Student: The target is the serine-protein kinase RsbW from Oceanospirillaceae: MSEGAIFYACRDGHYVLKFVGEVRLTLCSTIDLHLEAVLGRSEISDTLIDLTETSTIDSTSLGLIAKLAIKAGEKGLPRPTLVSTNPDITKILYSMGFDQVFLLLDSMPTSESDLEQVPFVLESEDQVRARIIGAHRVLIDLNESNRNAFKDLVATLESCG

The starting minibinder is: MSEFEKILKKFKKNPEEGAKELNEYLKKNKNLSEKEIAELAKAALFVYFRKGPPYVDKQLLKYVVKAGPKRLFKFLLEISRE

Co-folded model of the target and the binder:
Amino acid sequence: MSEGAIFYACRDGHYVLKFVGEVRLTLCSTIDLHLEAVLGRSEISDTLIDLTETSTIDSTSLGLIAKLAIKAGEKGLPRPTLVSTNPDITKILYSMGFDQVFLLLDSMPTSESDLEQVPFVLESEDQVRARIIGAHRVLIDLNESNRNAFKDLVATLESCG
Amino acid sequence: MSEFEKILKKFKKNPEEGAKELNEYLKKNKNLSEKEIAELAKAALFVYFRKGPPYVDKQLLKYVVKAGPKRLFKFLLEISRE
Repeated sequence: MSEGAIFYACRDGHYVLKFVGEVRLTLCSTIDLHLEAVLGRSEISDTLIDLTETSTIDSTSLGLIAKLAIKAGEKGLPRPTLVSTNPDITKILYSMGFDQVFLLLDSMPTSESDLEQVPFVLESEDQVRARIIGAHRVLIDLNESNRNAFKDLVATLESCG
Repeated sequence: MSEFEKILKKFKKNPEEGAKELNEYLKKNKNLSEKEIAELAKAALFVYFRKGPPYVDKQLLKYVVKAGPKRLFKFLLEISRE
């Protein structure tokens, strides 16, 4: 089974978040809750997102990753690094303007150690829907191209109330 | 597998190549069944989420929006398992 998994490490203020396998919206609660906990830590000095073992990733997961960059900037942290070696993944990242909010690299700048898996979180359909909407609002706010791409989808999801 | 299902599979795998064949099919087949509309909306969502927005034009996006919020959310859950 090639279900996605999320790993993290934090050492001397250097936070690493690694996505492995097929990163789909079923992981949105896991991602979002983990990011809220991490961004609440005062000891974080920089962040790296590792997509080098990611086989697929969807726009919900990307919106949550972009939220990290925005929240990091609000806290005065350096621009996060995002590493992608799969050309299909890299193409998606550029299509959504991720080069404007991340330092994009095509190889890991350091080795990784002591990675721990983020425990899977199961939430209600209403909670998941709210996280999907929130993730796409982050993408909408990145640039006008994303706003035009996602505005109708978000409006439709919100009309269910 | 129907011709339409084969076209949608190609579109999901390679939207640059598959979009032309899909658009030709839609020009010739104006009255899609409920099943075909649902399959189209799900395929468009898949491409939109996994390949990116540029591959789903505004006409295809209308099929996604017409599904309504409840069905749209169910489609999102279903494609998340693909």

Every structure and binding outcome here is predicted rather than measured.

The first mutant has valine in place of the binder's Arg50 and alanine in place of Val65. Does that make it less effective at binding?

Tutor: Arg50 lies against the target's Asp58 and the similarly charged Arg24, while Val65 touches the target's Asp152. Yes, it is predicted to be less effective. No reliable bound structure emerges, and neither change can be blamed alone. The starting design remains our template, the best design so far, on which each mutant is built.

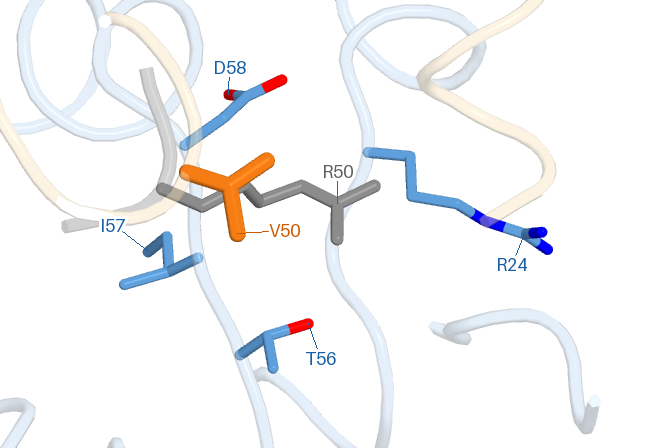
Valine in place of Arg50 near target Arg24 and Asp58, with the old side chain gray, the new one orange and target residues blue. Throughout, dashed lines are the polar contacts of just the one model drawn; some don't hold up in repeat predictions, and the text doesn't count them.

Student: Is arginine in place of Phe49 an improvement over the template?

Tutor: Phe49 rests on the target's His136 and Leu153, and its backbone hydrogen-bonds to that of Ser59. No, the prediction is a large step backward, with no dependable placement on the target. This partly nonpolar site probably accommodates a long, positively charged side chain poorly.

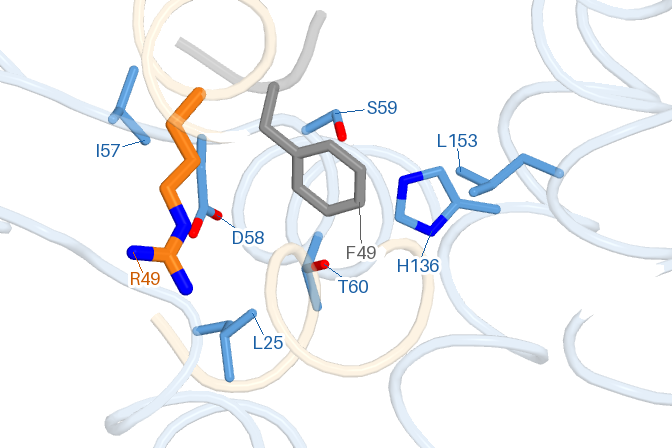
Arginine in place of Phe49, laid onto the earlier design's pose beside target Ser59, His136 and Leu153.

Student: How would you rate tyrosine in place of Phe49: helpful, harmful or neutral?

Tutor: This adds a hydroxyl to the ring that meets the target's His136 and Leu153. It is predicted to help. Tyr49 keeps the backbone bond, lies along the target's Asp58, Ser59 and Thr60, and hydrogen-bonds to Thr60. That extra bond may explain the gain, even though the binder's Leu76 loses contact with the target's Leu25. Tyr49 enters the template.

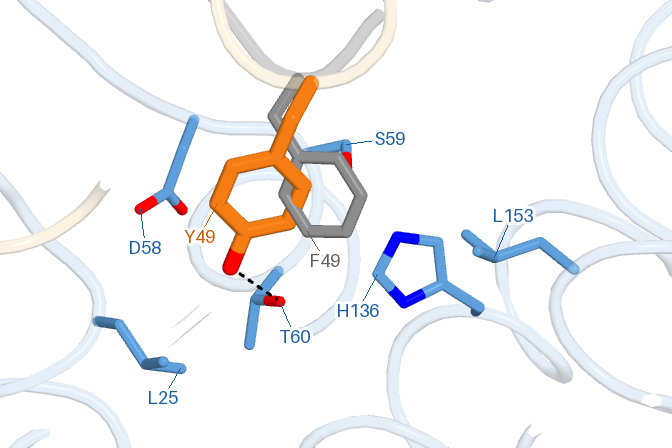
Tyrosine in place of Phe49, with target Asp58, Ser59, Thr60 and His136.

Student: What happens to binding with histidine in place of Arg81?

Tutor: Arg81 only grazes the target's Arg24. Predicted binding is roughly unchanged. Histidine brushes the target's Met1, Arg24 and Thr26, so neither side chain seems to contribute much. The template keeps arginine.

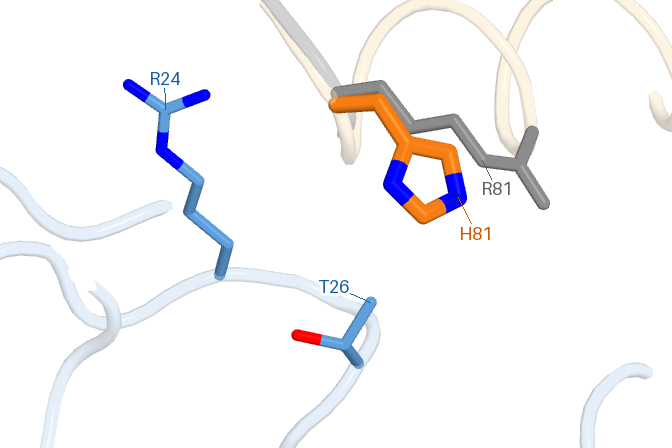
Histidine in place of Arg81, with target Arg24 and Thr26.

Student: Do isoleucine in place of Pro53 and methionine in place of Leu77 make a better or a worse binder?

Tutor: Pro53 sits in a loop against the target's Ala149 and Phe150, and Leu77, in the fifth helix, touches the target's Glu125. A far worse binder is predicted, without a trustworthy bound arrangement. Proline's rigid ring may shape the loop for its contacts, but the methionine could also be responsible. Neither is kept.

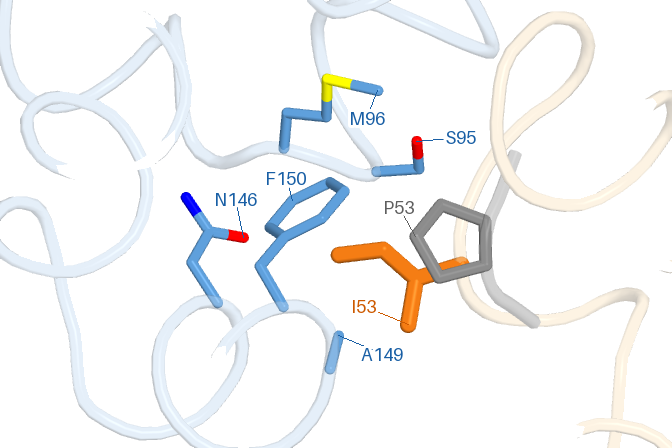
Isoleucine in place of Pro53, with target Met96, Ala149 and Phe150.

Student: Would you expect asparagine in place of Tyr49, with glutamine in place of Arg81, to destabilise the complex?

Tutor: Tyr49 covers the target's Asp58 through Thr60, while Arg81 hardly reaches its Arg24. No, computed stability stays about the same. Asn49 retains the backbone bond to the target's Ser59 and adds another hydrogen bond there, perhaps offsetting the missing ring. Gln81 skims the target's Met1 and Arg24, and the binder's Leu76 loses contact with the target's Ile132. The template stands.

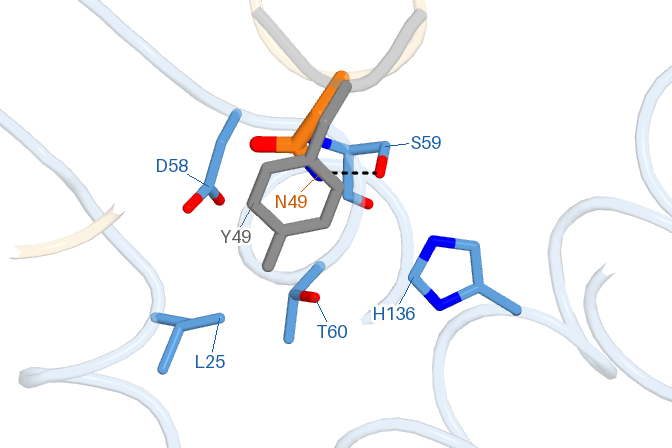
Asparagine in place of Tyr49, with target Asp58, Ser59 and Thr60.

Student: Does isoleucine in place of Val65 render the binder less effective?

Tutor: Val65, in the fourth helix, leans on the target's Asp152. No, it is predicted to be more effective. Isoleucine meets the same residue, and its extra carbon may fill the space more snugly, although a hydrogen bond between the binder's Tyr55 and the target's Lys91 disappears. Ile65 is carried forward.

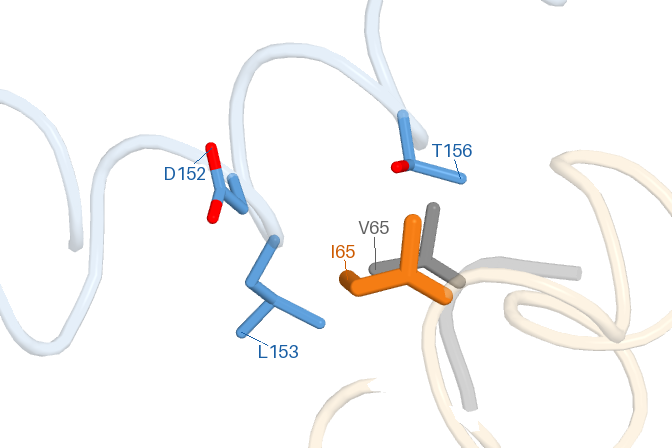
Isoleucine in place of Val65, with target Asp152, Leu153 and Thr156.

Student: Is the mutant with methionine in place of Tyr49 and aspartate in place of Ser80 an improvement?

Tutor: Tyr49 now touches the target's His136 as well as Asp58 through Thr60. Ser80, in the fifth helix, contacts the target's Leu25 and bonds through its backbone to Arg24. Yes, it is a predicted improvement. Met49 keeps only the backbone bond to the target's Ser59. Asp80 preserves serine's contacts, rests against the target's Arg24 and hydrogen-bonds to the backbone of Leu25 and Thr26. A carboxylate suits backbone NH groups, which may outweigh repulsion from the target's nearby Asp58, but the two changes cannot be separated. Both join the template.

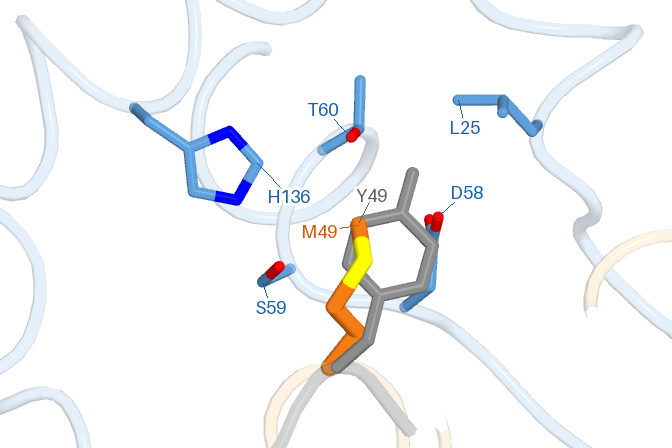
Methionine in place of Tyr49, with target Ser59, Thr60 and His136.

Student: Does lysine in place of Arg50 help, hurt or make no difference?

Tutor: Arg50, in the third helix, still touches the target's Asp58 near Arg24. The change is neutral in the prediction. Lysine makes only glancing contact with the target's Ile57, Asp58 and Ile92, and the binder's Glu82 loses its backbone bond to the target's Arg24. Keeping the positive charge may be enough. Arg50 stays.

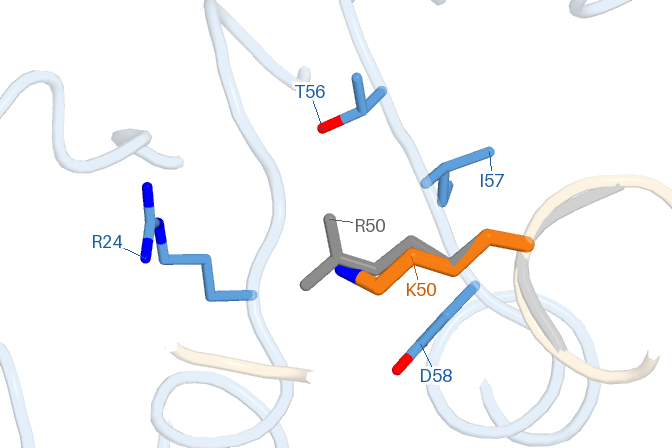
Lysine in place of Arg50, with target Arg24, Ile57 and Asp58.

Student: What happens with tyrosine in place of Leu72 and lysine in place of Arg81?

Tutor: Leu72 nestles among the target's Leu153, Thr156 and Leu157, and Arg81's backbone bonds to the target's Arg24. Predicted binding gets much weaker, and no convincing complex forms. The likelier cause is a bulky, polar-tipped ring crowding a site that fits leucine, since position 81 has tolerated other residues. Both changes are dropped.

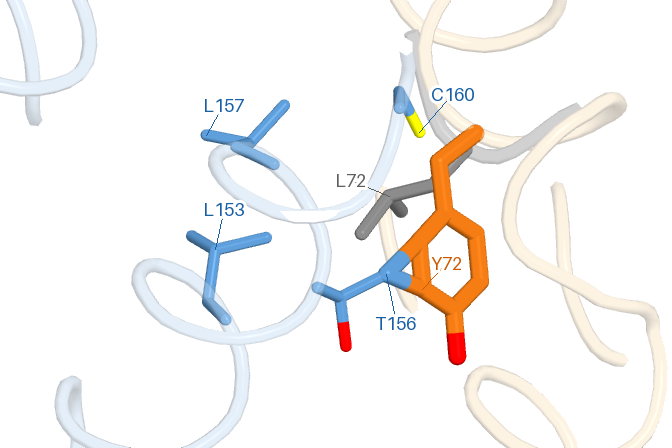
Tyrosine in place of Leu72, with target Leu153, Thr156 and Leu157.

Student: Is the binder better or worse with phenylalanine in place of Lys51?

Tutor: Lys51, in the third helix, lightly touches the target's Ile92 and Ser95. It is modelled as a worse binder. The ring only grazes Ile92, while the binder's Pro53 and Pro54 lose their respective contacts with the target's Met96 and Ser95. Disturbing that loop may cost more than is gained as the binder's Tyr55 bonds to the target's Lys91 again. Lys51 remains.

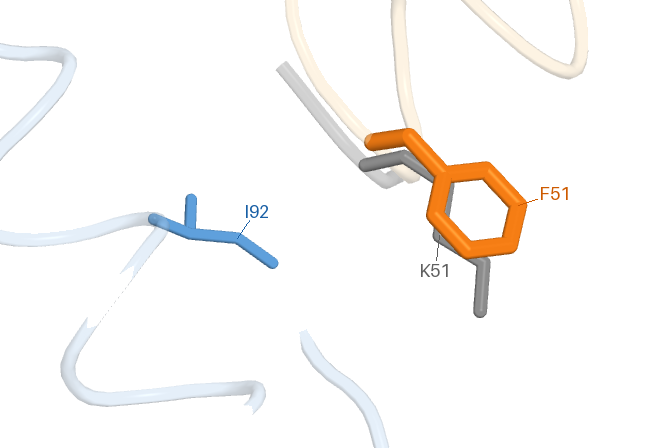
Phenylalanine in place of Lys51, with target Ile92.

Student: Would you expect isoleucine in place of Leu76 to destabilise the complex?

Tutor: Leu76, in the fifth helix, sits against the target's Ile132 and Leu157. No, the complex is predicted to be stabilised. Isoleucine has the same partners, so the contacts alone do not explain it; its different branching may fit this nonpolar patch better. The template takes Ile76.

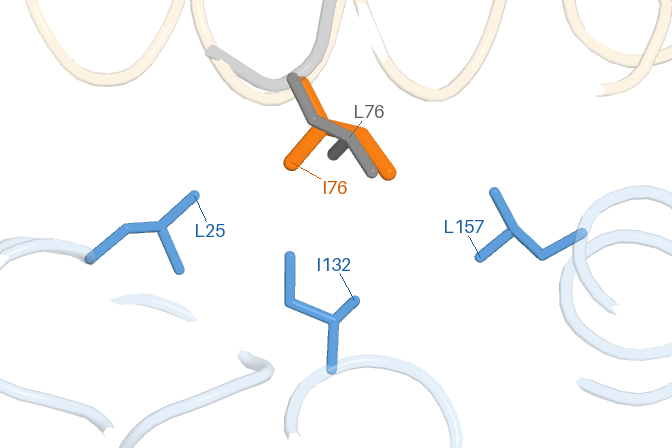
Isoleucine in place of Leu76, with target Leu25, Ile132 and Leu157.

Student: Do glutamate in place of Gln59 and leucine in place of Ile76 make the binder less effective?

Tutor: Gln59, in the fourth helix, has no lasting contact with the target, whereas Ile76 meets its Ile132 and Leu157. Yes, it is predicted to be less effective. Glu59 also lacks a steady partner, and leucine touches the same pair as isoleucine. That fits a preference for isoleucine, though the added charge could contribute. The template is unchanged.

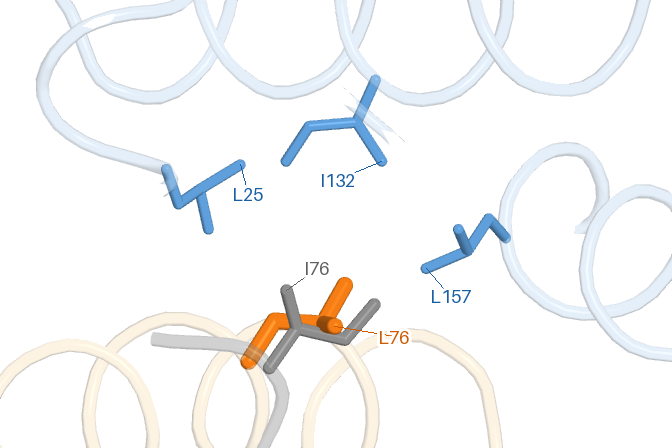
Leucine in place of Ile76, with target Leu25, Ile132 and Leu157.

Student: Is serine in place of Ala19 an improvement over the template?

Tutor: Ala19, in the second helix, makes no consistent contact with the target. No, predicted binding is on par. Serine makes none either, which probably explains why, and Ala19 is retained.

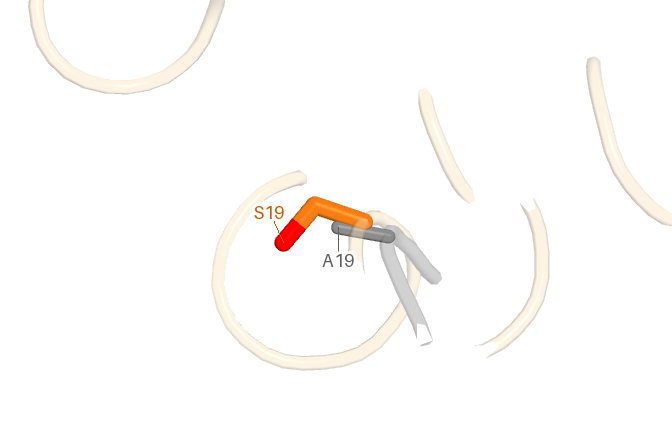
Serine in place of Ala19, with no target residue close enough to be drawn.

Student: How do you rate leucine in place of Tyr48 together with lysine in place of Arg81?

Tutor: Tyr48, in the third helix, lies against the target's Ala149, Phe150 and Leu153 and hydrogen-bonds to Ala149's backbone. Arg81 just brushes the target's Arg24. The pair is predicted to help. Leu48 touches only the target's Phe150, Lys81 skims its Met1 and Arg24, and the binder's Pro53 gains contact with the target's Ser95. A smaller residue at 48 might let the loop settle, but the contacts give no clear explanation, and neither change earns the credit alone. Both are kept.

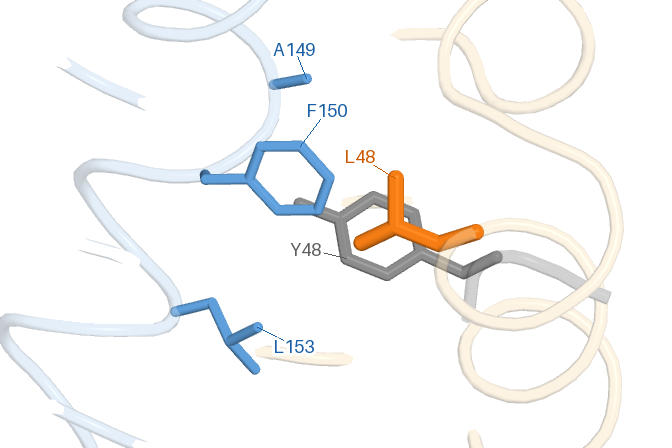
Leucine in place of Tyr48, with target Ala149, Phe150 and Leu153.

Student: What happens on this template with lysine in place of Arg50?

Tutor: Arg50 continues to rest on the target's Asp58, close to Arg24. Computed binding is roughly unchanged. Lysine reproduces both the contact and the nearness to a like charge, again suggesting that either positive residue serves. The template keeps Arg50.

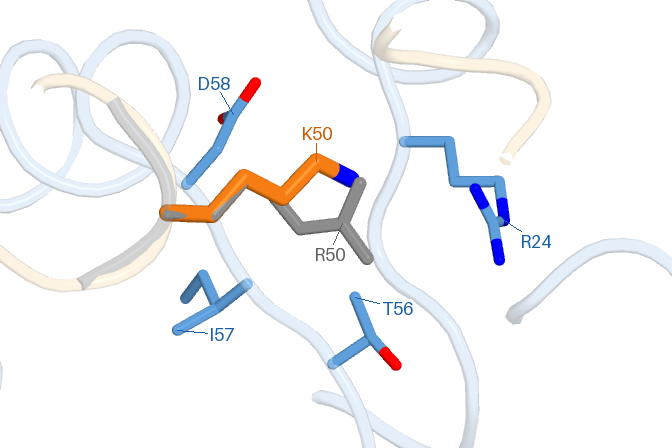
Lysine in place of Arg50, with target Arg24, Thr56, Ile57 and Asp58.

Student: Which design is best overall?

Tutor: The one carrying Leu48, Met49, Ile65, Ile76, Asp80 and Lys81. It is predicted to bind far better than the starting design, with a confidently modelled interface. Its sequence is: MSEFEKILKKFKKNPEEGAKELNEYLKKNKNLSEKEIAELAKAALFVLMRKGPPYVDKQLLKYVIKAGPKRLFKFILEIDKE

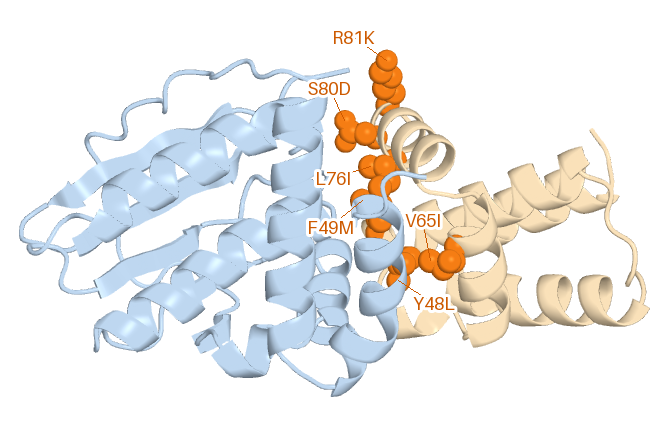
The final complex, with the target pale blue, the binder pale orange and side chains that differ from the start as orange spheres.

Student: What does this target want from a binder?

Tutor: The predictions favor closely fitting nonpolar side chains against the target's helices. The binder's Ile65, Pro69 and Leu72 cover the stretch from the target's Asp152 to Ser159, while Phe73 and Ile76 meet its Ile132. Isoleucine is preferred to valine at 65 and to leucine at 76. The binder's Leu48 and Pro53 share the target's Phe150, with the proline loop also reaching its Ser95 and Met96.

Among polar contacts, they favor a backbone bond from position 49 to the target's Ser59, which several uncharged residues support, and arginine or lysine at 50 beside the target's Asp58. Aspartate at 80, favored together with Met49, bonds to the backbone of the target's Leu25. The binder's Glu82 adds a backbone bond to the target's Arg24, and its Glu16 forms a salt bridge with the target's Lys91. Position 81 appears tolerant.

The predictions argue against arginine at 49 and phenylalanine at 51. Tyrosine at 72, isoleucine at 53 with methionine at 77, and valine at 50 with alanine at 65 also look best avoided, though that evidence comes only from paired changes.